# A nanobody against an Spx/MgsR family regulator

A protein surface that mixes exposed hydrocarbon with charged groups poses a double problem. A partner gains by shielding the nonpolar atoms from water, but pays for any charge it buries without compensation. The largely helical site studied here, on the Spx/MgsR family RNA polymerase-binding regulatory protein of Lactococcus garvieae, was such a surface.

Target sequence: MIKIYTTSSASSRKAIDWLVSHNLNFKEINWKSHSMTMEEFFKILSLTEKGISEIISKKCLAYHTFSTSLNNLTLEEVFMCVQAQKALLRVPLIFDEHHLQVGFNSDDIRQFIPREVRKVKRNY

Starting nanobody sequence: QVQLQESGGGLVQAGGSLRLSCAASGRTSSITLMGWFRQAPGKEREFVATVFIRSGFPVYADFVKGRFTLSRDNAKNMVYLQMNSLKPEDTAVYYCGAAERLNAGNPVADVAYWGQGTQVTVSS

Folding the sequences together gives this model.
């Protein structure tokens, strides 16, 4: 089951429109009003290649103070920071059991299309 | 087994300042986070500012916008909130809270111990 964390941004809308246009089942979660569980936060981290840095926004004001202390924080403390300062999370955040995409990229989002569908189209 | 005592509330005109103090006593070695929360009439209690005890890293709610500063005196088990540029919307009962574990990652939900609260009233 695909989950997508969104805000009111244009990139979030593009990601939703793409998923709808490809008839994929997904659950949209409005990040500003949501409390992510610690279990889900660790699941998302397990899907990253480089860890927490992949999902943290470097463009927000909170990043500057956060980044200077990051090495001194436990993962539980980082999770609380992200929950308390929602601008720290990069959105849209799109994932399922095995795949993760941070932000919207029209090529990378194709990883959520089932492999059987991709193989059939390629064979022709 | 942890007691929290707030002080420093009162009535102040808009643009004014107050300093809140919270003293922790009892089995304080188990506390990982301390801080300030507020509740206006008819609203849910909300996070204002907290500090992780081991690292000293503070986390502020977005509405603070640099107006409040959290500080601490670990030798005395004290946490302070310096509130500047107060606005009428800052009117609320302010609570000191302490957490032992960060299970939910929501500061309000993780608090295990609450103080009695101190009223802050900001008149226009």
């Amino acid at each position: 089951m695909i989950k997508i964390y969104t805000t009111s941004s244009a990139s979030s809308r593009k990601a939703i429109d793409w998923l709808v246009s490809h008839n994929l089942n997904f659950k949209e979660i409005n990040w500003k009003s949501h409390s992510m569980t610690m279990e889900e936060f660790f699941k998302i981290l397990s899907l990253t290649e480089k860890g927490i840095s992949e999902i943290i926004s470097k463009k927000c004001l909170a990043y500057h103070t956060f980044s200077t202390s990051l090495n001194n924080l436990t993962l539980e403390e980082v999770f609380m920071c992200v929950q308390a300062q929602k601008a720290l999370l990069r959105v849209p955040l799109i994932f399922d059991e095995h795949h993760l995409q941070v932000g919207f990229n029209s090529d990378d989002i194709r990883q959520f299309i089932p492999r059987e569908v991709r193989k059939v189209k390629r064979n022709y | 087994q942890v007691q929290l005592q707030e002080s420093g509330g009162g009535l102040v005109q808009a643009g004014g300042s107050l300093r809140l103090s919270c003293a922790a006593s009892g089995r304080t070695s188990s506390i990982t986070l301390m801080g300030w929360f507020r509740q206006a009439p008819g609203k849910e209690r909300e996070f204002v500012a907290t500090v992780f005890i081991r690292s000293g890293f503070p986390v502020y709610a977005d509405f603070v916008k640099g107006r409040f500063t959290l500080s601490r005196d670990n030798a005395k088990n004290m946490v302070y909130l310096q509130m500047n540029s107060l606005k009428p919307e800052d009117t609320a009962v302010y609570y000191c809270g302490a957490a032992e574990r960060l299970n939910a990652g929501n500061p309000v939900a993780d608090v295990a111990y609450w103080g009695q609260g101190t009223q802050v009233t900001v008149s226009s």

Nothing was tested at the bench: all structures and all changes in binding were computational predictions. Residues are numbered sequentially along each chain, without an antibody numbering scheme.

In the starting model, the nanobody's three binding loops (CDR1, CDR2 and CDR3) converged near target M80, which lay among the nonpolar L73 and C81 and the acidic E76 and E77. Every substitution was made in the binder, and each variant was compared with the parent sequence, meaning the best design up to that point.

## 1. F52I and F57I

In CDR2, F52 rested on target L73, E77, M80 and C81, and F57 on target T65, F66, S69, L73 and C81. Replacing both with isoleucine was predicted to be strongly deleterious. No reliable pose emerged. The smaller, β-branched side chains may have covered this surface poorly, although their effects could not be separated.

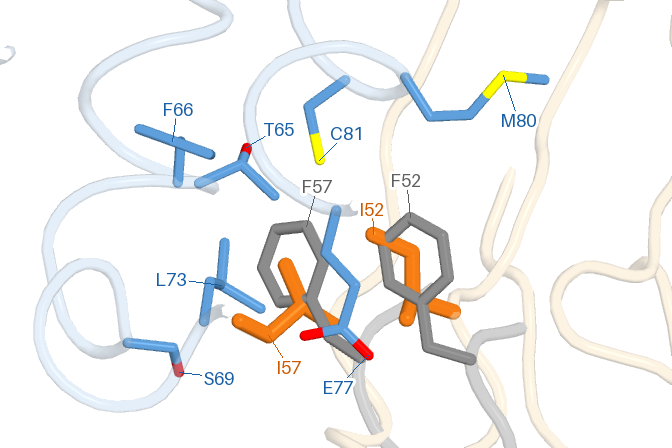
F52I and F57I beside target F66, L73, M80 and C81, with old side chains gray, new ones orange and target residues blue. Only one of the repeated predictions is pictured each time, with dashes for its possible hydrogen bonds; some don't hold up in repeat predictions, and the text doesn't count them.

## 2. F52L and V59I

F52L removed the ring lying on target L73, E77, M80 and C81, while V59I enlarged a CDR2 side chain touching target Q85. The pair was predicted to be neutral and was not retained. L52 kept only target E77, whereas I59 reached C81 as well as Q85, so a gain may have offset a loss.

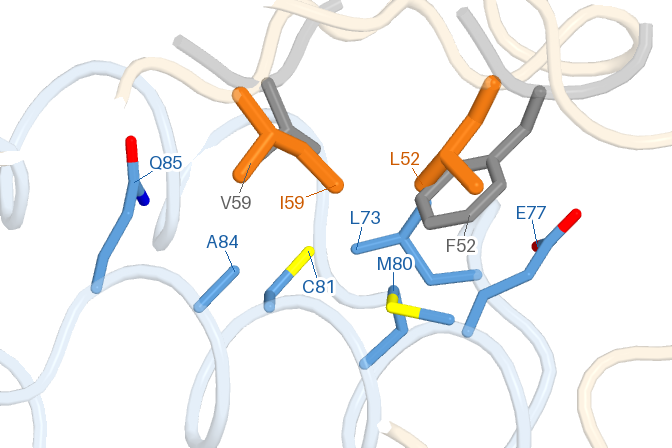
F52L and V59I with target E77, M80, C81 and Q85.

## 3. G105A

G105 in CDR3 only grazed target F79, M80 and Q83. With alanine there, computed binding stayed about level, and the parent sequence stood. The new methyl group met target S35 and Q83, apparently finding room but little advantage.

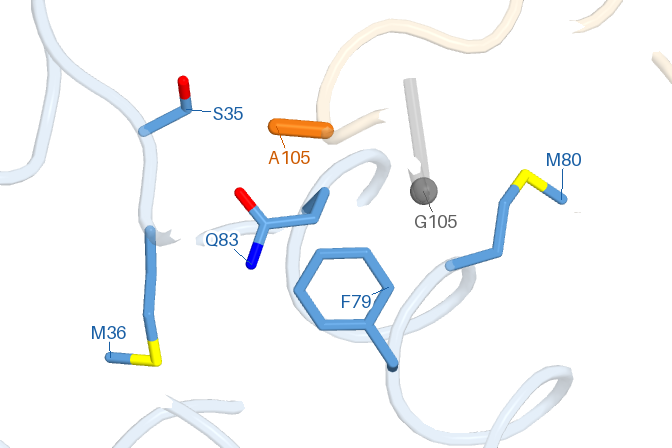
G105A near target S35, F79, M80 and Q83.

## 4. L102N

L102 in CDR3, which lay against target E76, E77 and M80, became asparagine. Computed binding went down sharply, and the binder could not be placed with confidence. A polar amide was probably a poor replacement for hydrocarbon against methionine and the methylene groups of the glutamates.

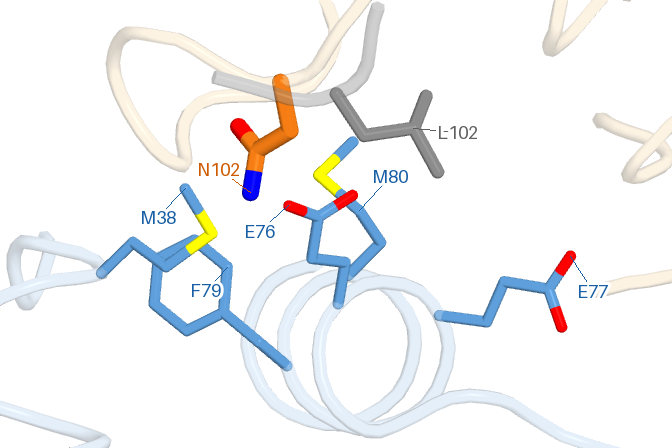
L102N beside target E76, E77 and M80.

## 5. G105V

Valine replaced binder G105, which had skimmed target F79, M80 and Q83. The substitution was predicted to be deleterious. The pose was uncertain, but the tolerance of alanine suggested that a branched side chain exceeded the available space or strained the loop.

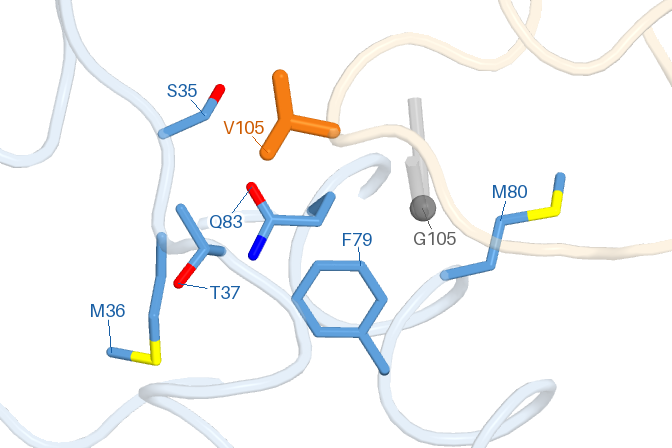
G105V with target S35, F79, M80 and Q83.

## 6. L102N and G105L

This variant combined asparagine at L102, which touched target E76, E77 and M80, with leucine at G105, on the fringe of target F79, M80 and Q83. Computed binding fell steeply, with no dependable pose. Because L102N alone had caused a large predicted loss, the result said little about G105L.

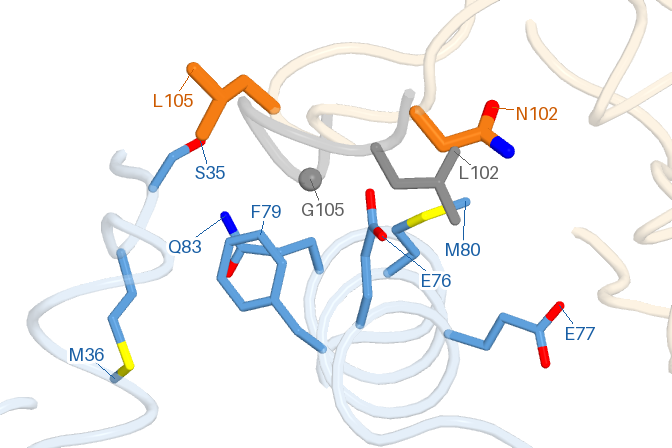
L102N and G105L among target E76, E77, M80 and Q83.

## 7. F52K

Lysine took the place of binder F52, the ring against target L73, E77, M80 and C81. The predicted effect was strongly deleterious, and no trustworthy arrangement of the complex was found. Despite the nearby glutamate, the position probably lay in surroundings too nonpolar to repay stripping water from a charge.

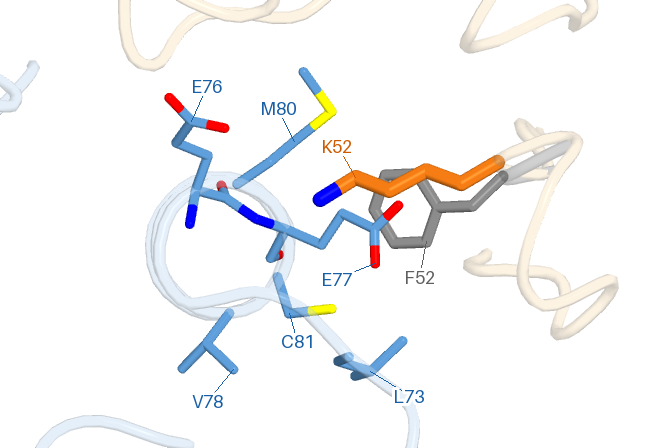
F52K laid onto the parent sequence's pose, with target L73, E77, M80 and C81.

## 8. F52I and F57P

Isoleucine replaced F52 and proline replaced F57, the CDR2 rings that shared target L73 and C81 and reached M80 and F66, respectively. Computed binding dropped greatly. The new contacts could not be assigned. Lost nonpolar coverage was a plausible cause, perhaps compounded by proline's restriction of the backbone.

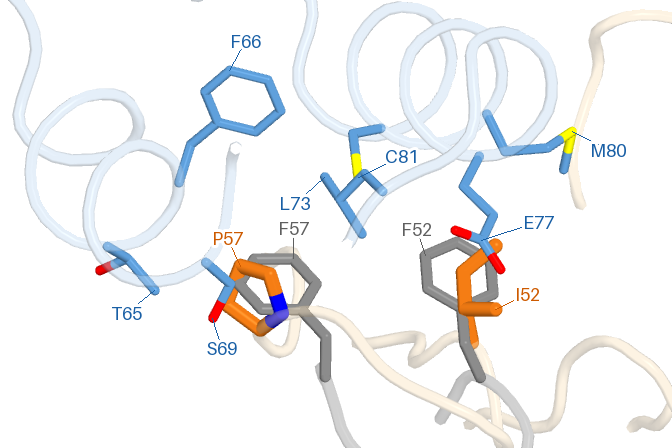
F52I and F57P beside target F66, L73, M80 and C81.

## 9. T32K

T32 in CDR1 had no persistent contact with the target. Its replacement by lysine was predicted to be beneficial, and this variant became the parent sequence.

K32 formed a salt bridge with target E76. Elsewhere, binder R54 gained contact with target T74, while binder L33 left target M80 and binder F52 left target L73. The likely advantage was lysine's reach, which brought a positive charge to a carboxylate that threonine had not engaged.

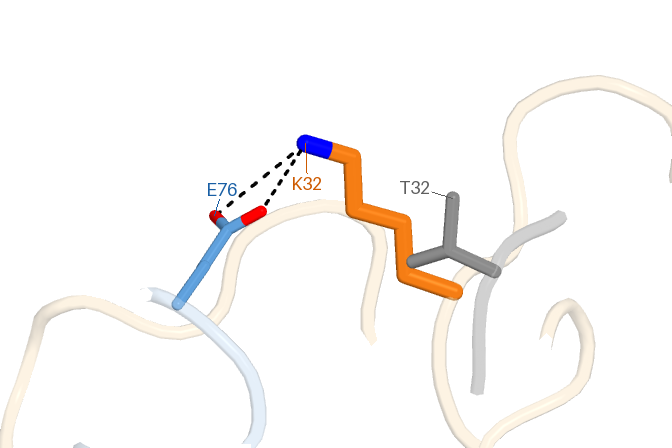
T32K with target E76.

## 10. L102V

Binder L102 now made a backbone hydrogen bond to target E76, besides lying against E76, E77 and M80. Shortening it to valine lowered computed binding.

V102 touched target F79 and M80 instead. Binder N103 gained a backbone-to-backbone hydrogen bond with target M38, but binder F52 lost target C81. Valine seemed to preserve the nonpolar character without the length needed to reach the glutamates.

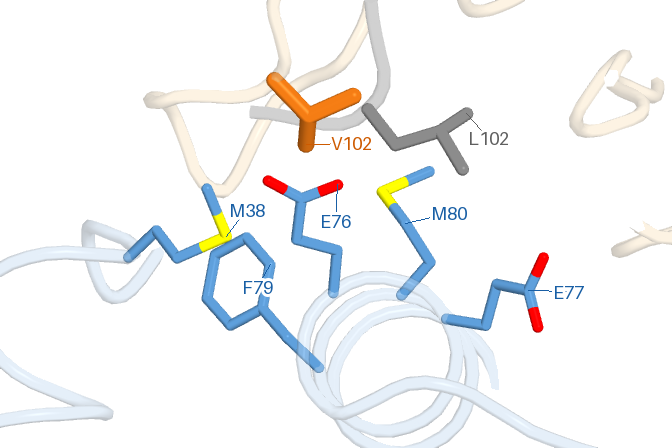
L102V among target M38, E76, E77, F79 and M80.

## 11. N103D

N103 in CDR3 leaned on target M38 and was exchanged for the similarly shaped but negatively charged aspartate. Computed binding went up, and N103D joined T32K in the parent sequence. D103 touched the same methionine, so the contacts did not explain the gain.

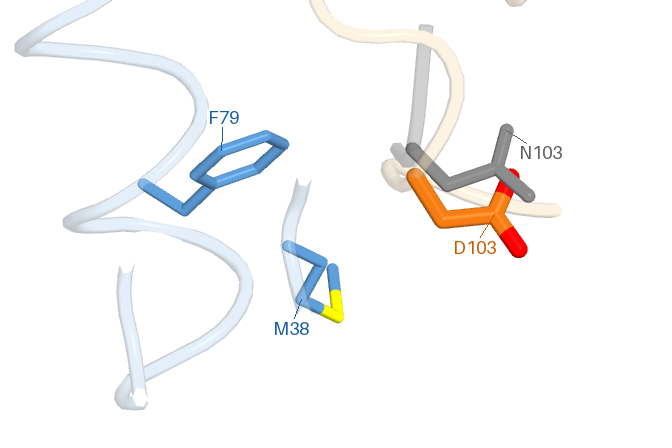
N103D beside target M38 and F79.

## 12. S55H

S55 in CDR2 made only glancing contact with target N72, L73 and E77. Histidine at this position was predicted to be deleterious.

H55 settled against target L73 and E77 and hydrogen-bonded to the latter, while binder R54 lost its contact with target T74. The larger ring may have made its own interactions at the expense of a well-placed neighbor.

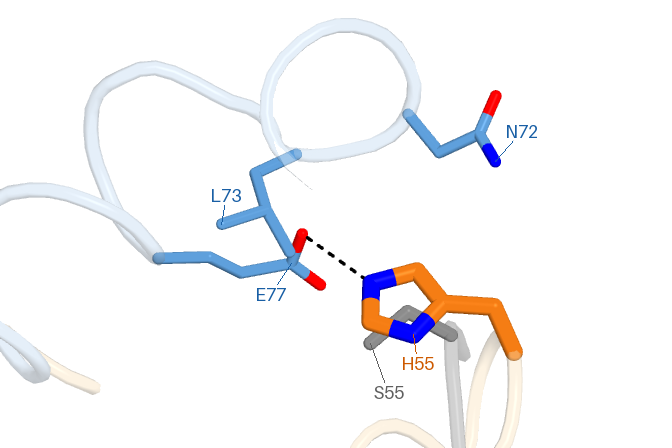
S55H with target N72, L73 and E77.

## 13. R54G and G105N

R54 in CDR2 hydrogen-bonded to the backbone of target N72, lay on T74 and formed a salt bridge with E77. Binder G105 made a backbone hydrogen bond to target S35. When they became glycine and asparagine, respectively, computed binding went far down.

G54 had no lasting contact, and N105 merely brushed target S35, M36, F79 and Q83. New contacts from binder T50 to target M80 and binder F52 to target L73 did not compensate. Losing the arginine's interactions probably mattered, but either substitution could have contributed.

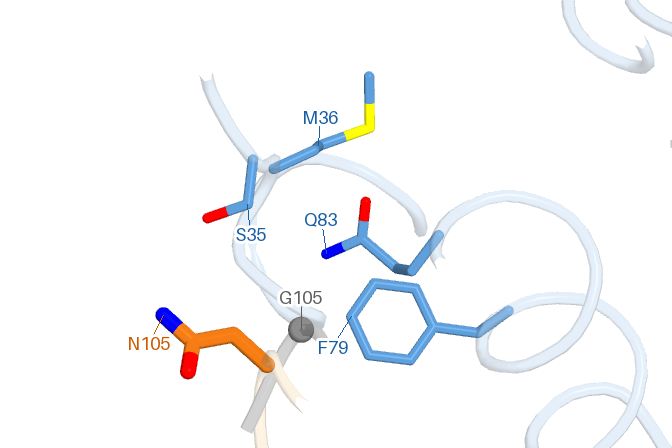
G105N near target S35, M36, F79 and Q83.

## 14. A104G and G105A

In CDR3, A104 had no stable target contact, and the G105 backbone bonded to target S35. Swapping the two residues was predicted to be beneficial, and both substitutions entered the parent sequence.

G104 and A105 each made a backbone hydrogen bond to target Q83. Binder S55 gained a hydrogen bond to target E77, while binder L102 lost its backbone bond to target E76. Moving the flexible glycine may have let the loop turn its backbone toward Q83. G105A alone had been neutral in an earlier background, but A104G was never tried alone, so the gain belonged to the pair.

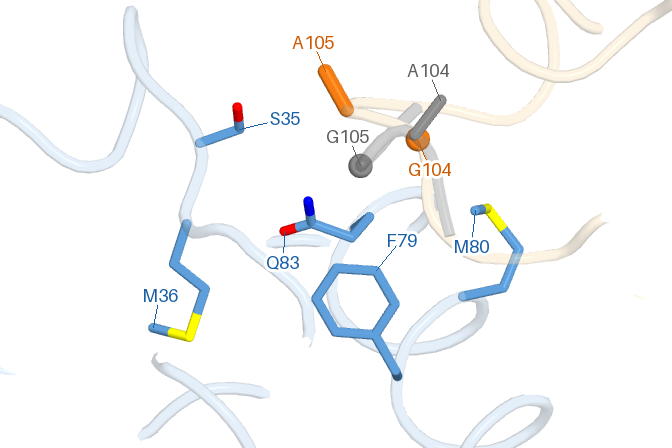
A104G and G105A with target S35, F79, M80 and Q83.

## 15. D103Y

Binder D103, in contact with target M38, was changed to tyrosine. A large fall in computed binding followed.

Y103 scarcely reached target M38 and F79. Binder A105 gained a backbone hydrogen bond to target S35, but binder S55 lost its bond to target E77, binder L102 lost contact with that glutamate, and framework Y60 lost its backbone bond to target Q85. Such scattered losses suggested that the bulky ring shifted the binder's seating.

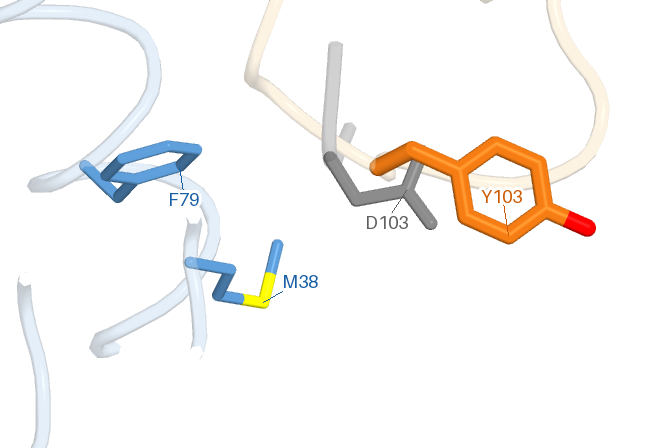
D103Y beside target M38 and F79.

## 16. R54N

Asparagine replaced binder R54, which engaged the target's N72 backbone, T74 and E77. Computed binding went down. N54 only grazed target T74 and E77, although binder K32 added close contact with target E76. The short, neutral amide presumably lacked both the reach for the hydrogen bond and the charge for the salt bridge.

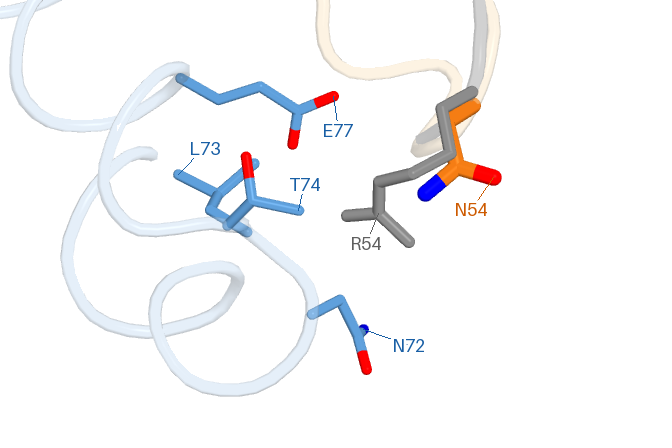
R54N with target N72, T74 and E77.

## 17. L102P

Binder L102, still resting on target E76, E77 and M80, was converted to proline. This was predicted to be strongly deleterious.

P102 kept only target M80. Also lost were the salt bridge from binder K32 to target E76, the hydrogen bond from binder S55 to target E77, and the contact of framework F47 with target A84. Proline probably both removed leucine's reach and distorted the loop.

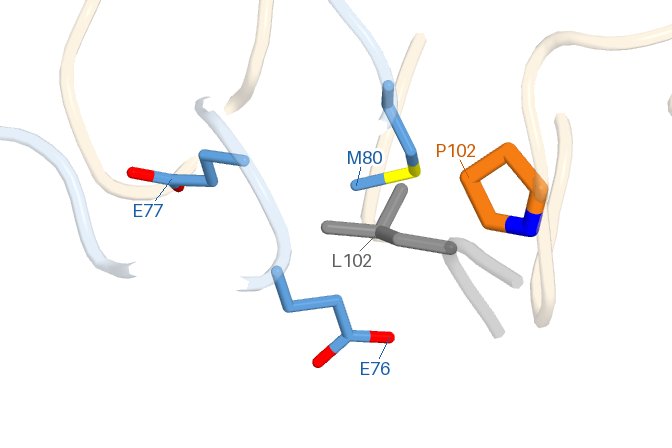
L102P beside target E76, E77 and M80.

## The resulting design and the needs of the site

The best design was variant 14, carrying T32K, N103D, A104G and G105A. Its computed binding was far better than that of the starting nanobody, and its interface was modelled with confidence.

Final sequence: QVQLQESGGGLVQAGGSLRLSCAASGRTSSIKLMGWFRQAPGKEREFVATVFIRSGFPVYADFVKGRFTLSRDNAKNMVYLQMNSLKPEDTAVYYCGAAERLDGANPVADVAYWGQGTQVTVSS

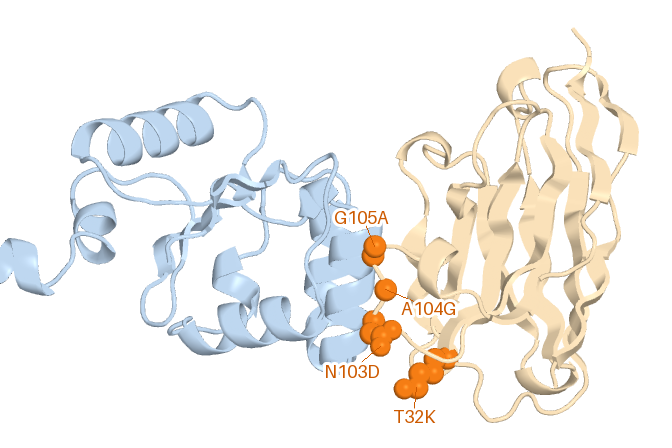
The whole final complex, with the target pale blue, the binder pale orange and side chains that differ from the start as orange spheres.

The predictions favored a nonpolar center, with binder F52, F57, L102 and P107 covering the target surface around F66, L73, M80 and C81, flanked by binder F47 on target A84 and binder V59 on target Q85. Leucine was the best residue tried at 102. Position 52 appeared to need hydrophobicity more than aromaticity, since leucine was tolerated there alongside V59I.

Around this center, the predictions favored long, positive side chains facing the glutamates: binder K32 for target E76 and binder R54 for target E77. They also preferred a small serine at 55, aspartate at 103 against target M38, and glycine followed by alanine at 104 and 105, whose backbone bonded to target Q83.

They argued against lysine at 52, removing both CDR2 rings, shortening R54, and placing a polar, shorter or rigid residue at 102. Added bulk at 55, at 103 or beyond alanine at 105 also lowered computed binding, even where, as with H55, it made new contacts.